# Shaping a minibinder against a sulfur carrier protein

The starting design is a 68-residue minibinder that rests two helices against the sulfur carrier subunit of a bacterial molybdopterin synthase.

Target sequence: MRVHVIAFARARELLGAGELNLEIAESSTLTTLRERLQREAPRLGQLGTSLRLARNGTLAADSEPLRDGDEVALLPPVSGG

Starting binder sequence: SPSYEELFAKVRELAEKYKDLPPEEKLRKMVEDFMREYGEDFSEEEAYDLVYDIARFFKDPVAELFRQ

Modelled complex:
């Protein structure tokens, strides 16, 4: 299945692109996607668990399953203050 | 600090508020309003990036301004 990834702010810098499309296995979850992204862009590891994910416009838990055509945003910590 | 849930809701609100404006003007107005509320939390550069990124995620027409 195909998933479209959109990287916010510092995640865009660490990913090396503002967006990309990934072909991933059926039955993948956001955990699967996170692991795939760390392999392809190890610098994202600098954010660790501070990197939040949203799916189709809504914040999502890593256990959430993915569907074909999903859009996932990579959300680094907001630096309020 | 605002949460992403709050920021998503705010950007959706601003996009609706200015939906009848041309994209360039719409984005400018959205960032101006965003800065009025969140200027103590974000620099102008940070606000611009956040508004753009969230609008892009929601597929708002203002996102097309930066695909060139």
């Amino acid at each position: 299945m195909r998933v479209h990834v959109i990287a916010f702010a510092r995640a865009r810098e660490l990913l090396g692109a503002g967006e990309l499309n990934l072909e991933i296995a059926e039955s993948s979850t956001l955990t699967t996607l996170r692991e795939r992204l760390q392999r392809e862009a190890p610098r994202l590891g600098q954010l660790g668990t501070s990197l939040r994910l949203a799916r189709n416009g809504t914040l999502a838990a890593d256990s959430e399953p993915l569907r074909d055509g999903d859009e996932v945003a990579l959300l680094p910590p907001v630096s309020g203050g | 600090s605002p949460s992403y849930e709050e920021l998503f809701a705010k950007v959706r609100e601003l996009a609706e508020k200015y939906k009848d404006l041309p994209p360039e003007e719409k984005l400018r107005k959205m960032v101006e309003d965003f800065m009025r509320e969140y200027g103590e939390d974000f620099s102008e550069e940070e606000a611009y990036d956040l508004v753009y990124d969230i609008a892009r995620f929601f597929k708002d027409p203002v996102a097309e301004l930066f695909r060139q």

Every structure and binding outcome described here is a computational prediction, not a measurement.

From binder helix 1, Tyr4 and Phe8 cover a largely nonpolar target patch around Leu75. From helix 3, Ile54 and Phe57 meet the target's own Phe8, while Asp53 and nearby Lys59 form salt bridges with target Arg12 and Glu71, respectively. Each candidate is compared with the parent sequence, the best design up to that point.

## Helix 3 and the surface around target Phe8

The D53M/I54V change seems to hurt predicted binding badly. In the parent, both residues touch target Phe8, and Asp53 also pairs with target Arg12 and hydrogen-bonds to the Ala9 backbone. Methionine lacks the charge and valine has less reach. Either could matter, but the candidate has no reliable pose to inspect.

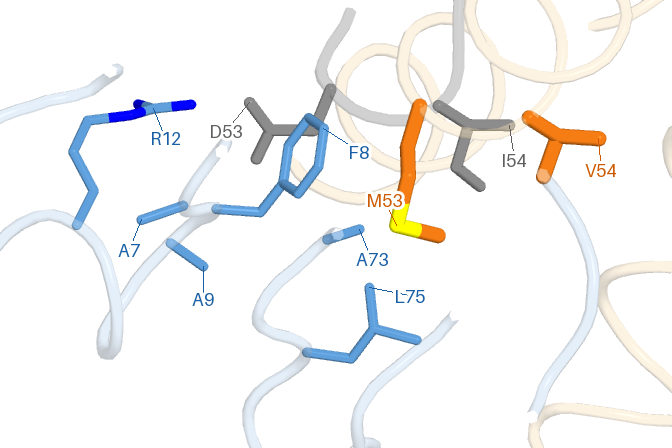
D53M/I54V near target Phe8, Ala9 and Arg12, with old side chains in gray, new ones in orange and target residues in blue. Dashes in these pictures mark polar contacts in a single prediction; the discussion ignores those that don't recur across predictions.

The next candidate is L50F, and it appears to impair modeled binding. Leu50 has no steady target contact, and the new ring only grazes target Val78. Binder Tyr4 and Phe8 both lose target Phe8, and binder Arg56 loses a backbone hydrogen bond. In these surroundings, the ring may disturb more than it adds.

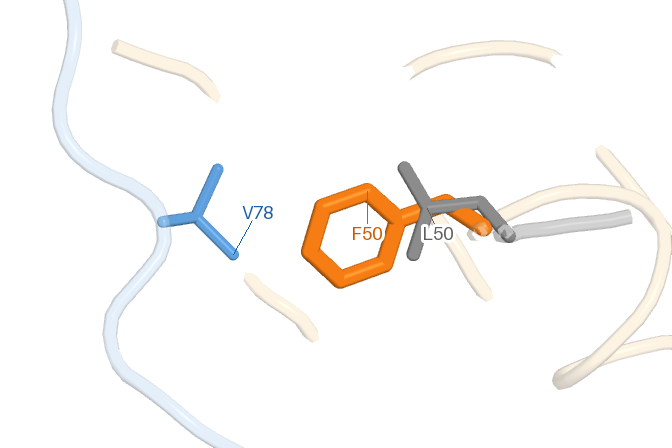
L50F beside target Val78.

Y4W/D53Y, when placed in the parent sequence, shifts predicted binding very unfavorably. Tyr4 normally fits among target Phe8, Leu59, Leu75, Pro76 and Val78, hydrogen-bonding to the Pro76 backbone. Tryptophan is bulkier and lacks the hydroxyl, while Tyr53 gives up the salt bridge. No dependable complex emerges to separate these effects.

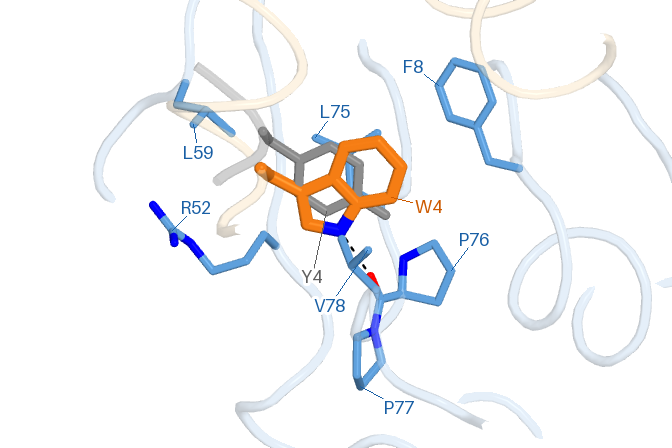
Y4W among target Leu59, Leu75, Pro76 and Val78.

In the D53H/I54L/F66Y variant, the binder's predicted hold on the target is much weaker, and its placement is uncertain. Histidine cannot supply the negative charge that Asp53 offers target Arg12. Leucine reshapes the side chain facing target Phe8, and Phe66 has no steady contact to lose. The charge is a plausible cause, though it is not tested alone.

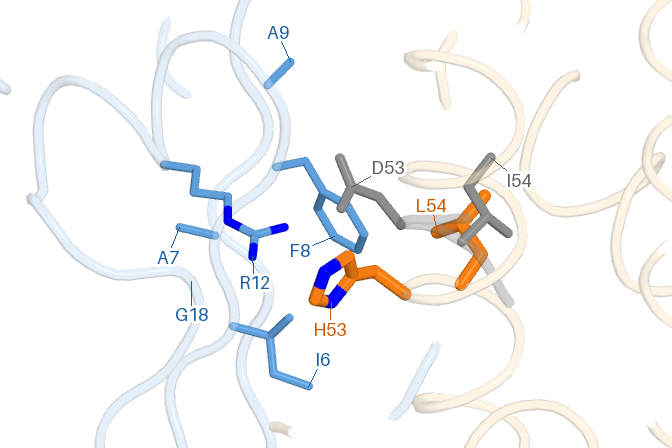
D53H and I54L near target Phe8, Ala9 and Arg12.

## The loop after helix 2 and the face of helix 3

With D41W/F42I/R56D, the binder is expected to bind far more loosely. In the parent, Asp41 brushes target Ser79, Phe42 leans on Val78, and Arg56 hydrogen-bonds to the backbones of Ala7 and Gly18. Aspartate would relieve the like-charge pairing with target Arg12 but cannot donate those bonds. Without a trustworthy pose, the loop mutations remain equally suspect.

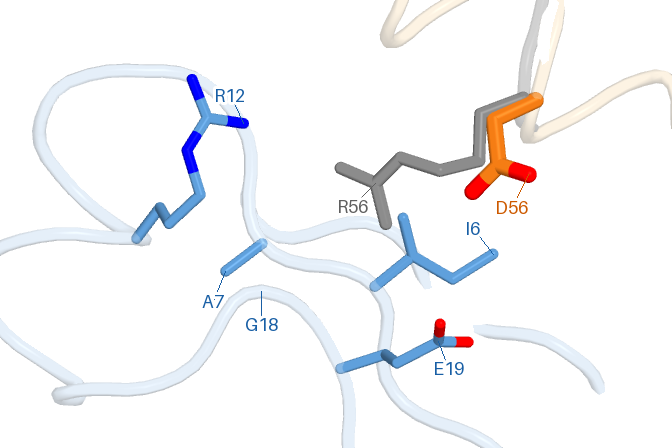
R56D laid onto the parent's pose, near target Ala7, Arg12 and Gly18.

Per the model, binding after I54L moves upward, and this candidate becomes the parent sequence. Both side chains rest on target Phe8, but leucine branches farther from the backbone and generally suits a helix better. Binder Phe8 gains target Thr58, although it and Tyr4 leave target Phe8, and binder Arg56 loses its bond to Ala7. The benefit probably lies in fit rather than added contact.

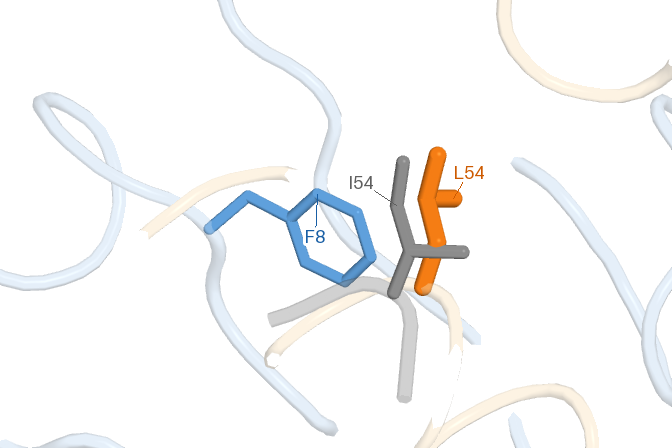
I54L against target Phe8.

The F42N/D53S/R56Y change seems to hurt greatly, leaving no credible predicted complex. Asparagine puts a polar group where Phe42 covers target Val78, and serine cannot form Asp53's salt bridge. Tyr56 removes a positive charge near target Arg12, but any relief appears insufficient.

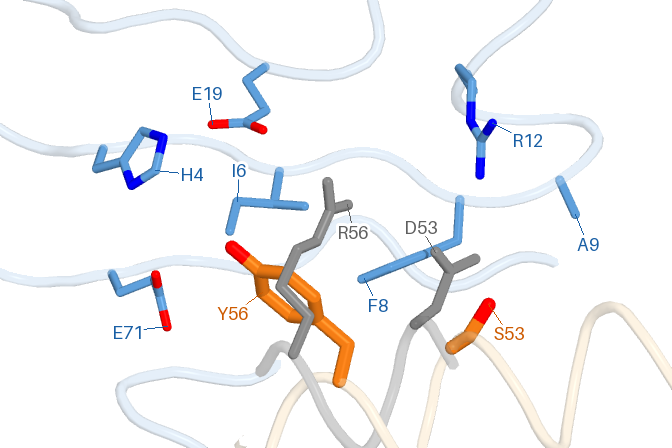
R56Y and D53S near target Phe8, Arg12 and Glu19.

What is modeled next is D41F, and it appears to impair binding severely. Asp41 has no steady contact in this parent. Phenylalanine just skims target Ser79 and Gly80, while binder Phe8 loses Thr58. The target's tail offers little to bury a ring against, though these small differences do not explain so large a drop.

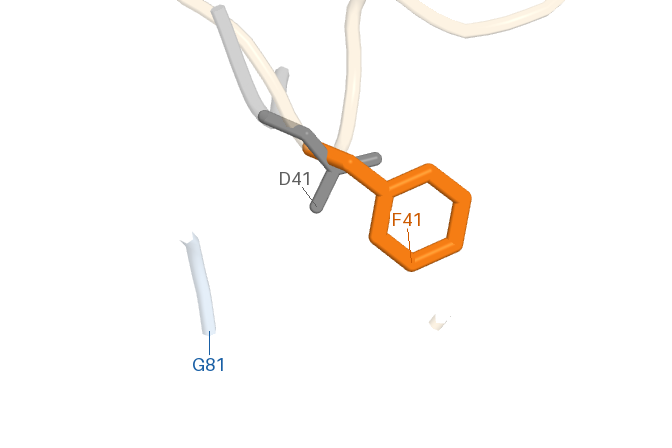
D41F near target Gly81.

## The aromatic contacts of helices 1 and 3

F8G/R56K/F57K, introduced into the parent sequence, shifts predicted binding sharply for the worse. Binder Phe8 covers target Ala54, Thr58, Leu59 and Leu75, and Phe57 spans target Phe8, Ala54 through Gly57, Glu71 and Ala73. Lys56 keeps the charge near target Arg12. No pose can be trusted, plausibly because one ring is gone and a charged chain replaces the other.

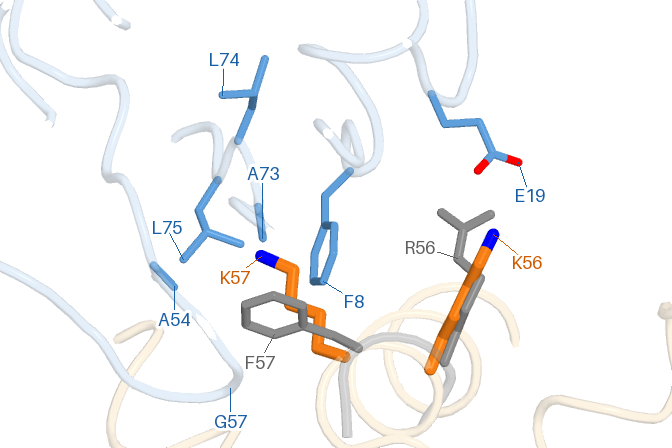
F57K and R56K laid onto the parent's pose, near target Phe8, Glu19, Ala54 and Ala73.

In the Y4P/K29R variant, the computed hold is far weaker, with no settled binding position. Lys29 makes no steady target contact, so suspicion falls on position 4. Proline offers neither tyrosine's broad ring for target Leu59, Leu75 and Val78 nor its hydroxyl for hydrogen bonding.

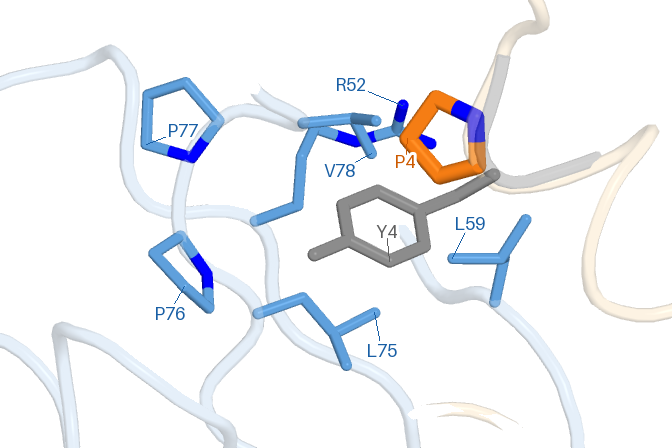
Y4P laid onto the parent's pose, near target Leu59, Leu75, Pro76 and Val78.

Once D53L/F57Y is introduced, the binder is predicted to bind much more loosely. Leucine cannot pair with target Arg12, and tyrosine adds a hydroxyl to a ring already close against the target's strands. Lost charge or crowding could be responsible, but the modeled placement is too uncertain to tell.

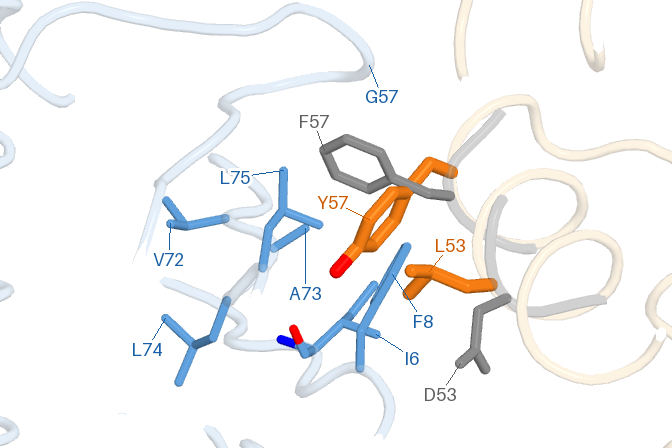
F57Y and D53L laid onto the parent's pose, near target Phe8, Gly57 and Ala73.

Per the model, binding after F8K/D41E/F57L moves steeply downward, without a convincing complex. Lysine brings charge to the patch around target Leu59 and Leu75, and leucine offers less surface than Phe57 over target Ala54 and Ala73. Glu41 preserves the charge at a position without steady contact, so the lost rings are the likelier cause.

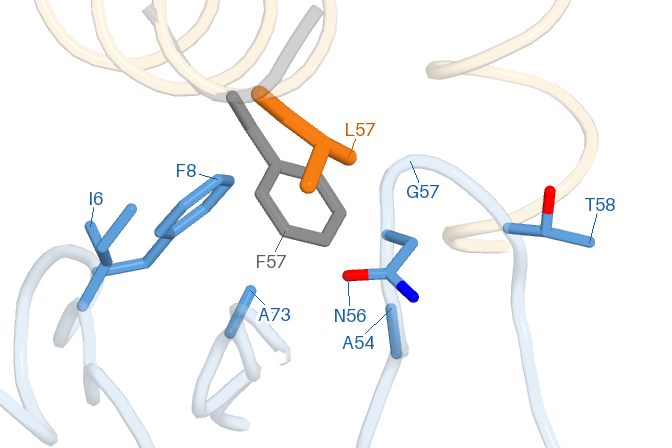
F57L laid onto the parent's pose, near target Phe8, Ala54, Gly57 and Ala73.

## Positions 50 and 54

The P22G/L50F change seems to help predicted binding, and both mutations enter the parent sequence. Position 22 has no steady target contact before or after. Leu50 already touches target Phe8 in this parent, and Phe50 keeps that contact with a broader, aromatic surface. Binder Tyr4 gains target Arg52, while binder Phe8 loses Thr58 and binder Asp49 loses a salt bridge to Arg12.

L50F alone was unfavorable earlier, with Ile54 beside it and the ring only grazing target Val78. Leu54 may let it sit differently, although Gly22 could also contribute.

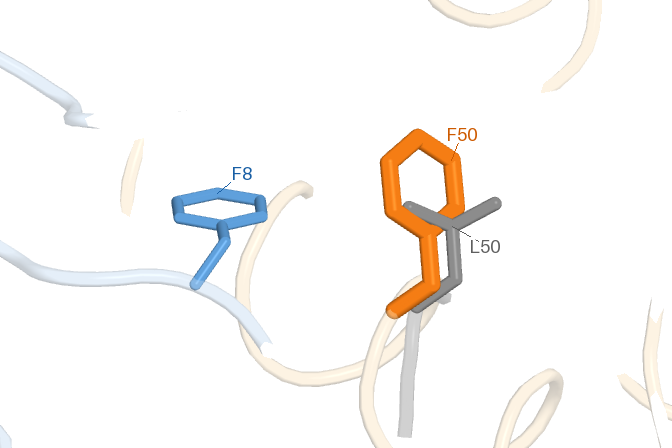
L50F against target Phe8.

The candidate modeled here is the reversion L54I, and it appears to impair binding greatly. Isoleucine still touches target Phe8, binder Phe57 regains that ring, and Asp53 recovers its bond to target Ala9. However, binder Tyr4 loses target Arg52 and binder Phe8 loses Leu59. Leucine is thus favored in two backgrounds, perhaps because its shape lets both helices seat well together.

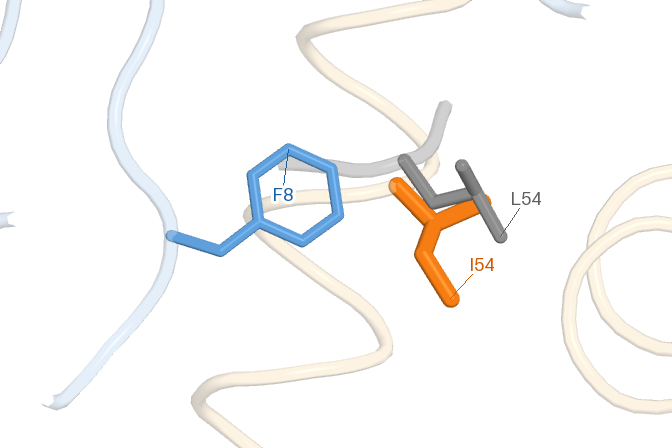
L54I against target Phe8.

## The end of helix 3 and the patch under helix 1

Y38F/F58M/D60I, when placed in the parent sequence, shifts predicted binding favorably, and all three mutations are kept. Positions 38 and 60 make no steady target contact in either form. Met58 touches target Gly57 more lightly than Phe58 does, and binder Phe8 regains Thr58. The binder may settle differently, but the contacts neither explain the gain clearly nor single out a mutation.

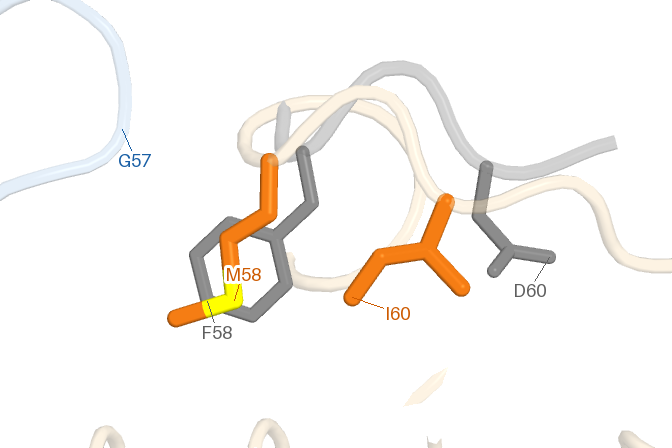
F58M and D60I near target Gly57.

In the F8M/D53M/V62L variant, the predicted hold on the target is much weaker. Met8 keeps only target Leu59, giving up Ala54, Thr58 and Leu75. Met53 touches target Phe8 and Leu75 but loses the salt bridge to Arg12. Position 62 still has no steady contact, and binder Arg67 no longer sits near target Arg12. The new nonpolar contact and eased repulsion apparently cannot offset the losses.

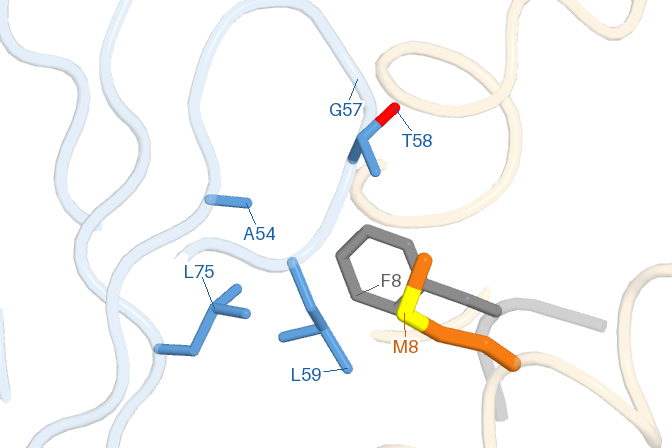
F8M near target Ala54, Thr58, Leu59 and Leu75.

## The whole interface

The best design carries P22G/Y38F/L50F/I54L/F58M/D60I. Its predicted binding is far better than that of the starting design, and its interface is modeled with confidence.

Final binder sequence: SPSYEELFAKVRELAEKYKDLGPEEKLRKMVEDFMREFGEDFSEEEAYDFVYDLARFMKIPVAELFRQ

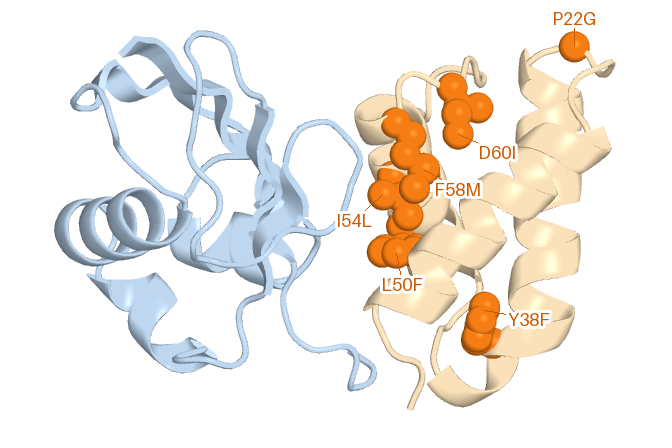
The final complex, with the target in pale blue, the binder in pale orange and side chains that differ from the start as orange spheres.

The predictions favor aromatic rings over the target's largely nonpolar face. Binder Tyr4 lies among target Arg52, Leu59, Leu75 and Val78 and hydrogen-bonds to Pro76. Binder Phe8 covers target Ala54, Thr58, Leu59 and Leu75, while Phe57 spans Ala54 to Gly57 and Glu71 to Ala73. Against target Phe8, the best-supported preference is leucine over isoleucine at binder position 54, with phenylalanine at 50 appearing useful only in a suitable background.

Around this core, the favored design keeps Phe42 on target Val78 and matches charges: binder Asp53 with target Arg12, Glu5 with Arg52, and Lys59 with Glu71. The predictions argue against a ring at binder position 41, against removing the charge at 53, and against replacing the rings at 4, 8 and 57. The evidence for those last four positions is less direct, because each is changed only alongside other mutations.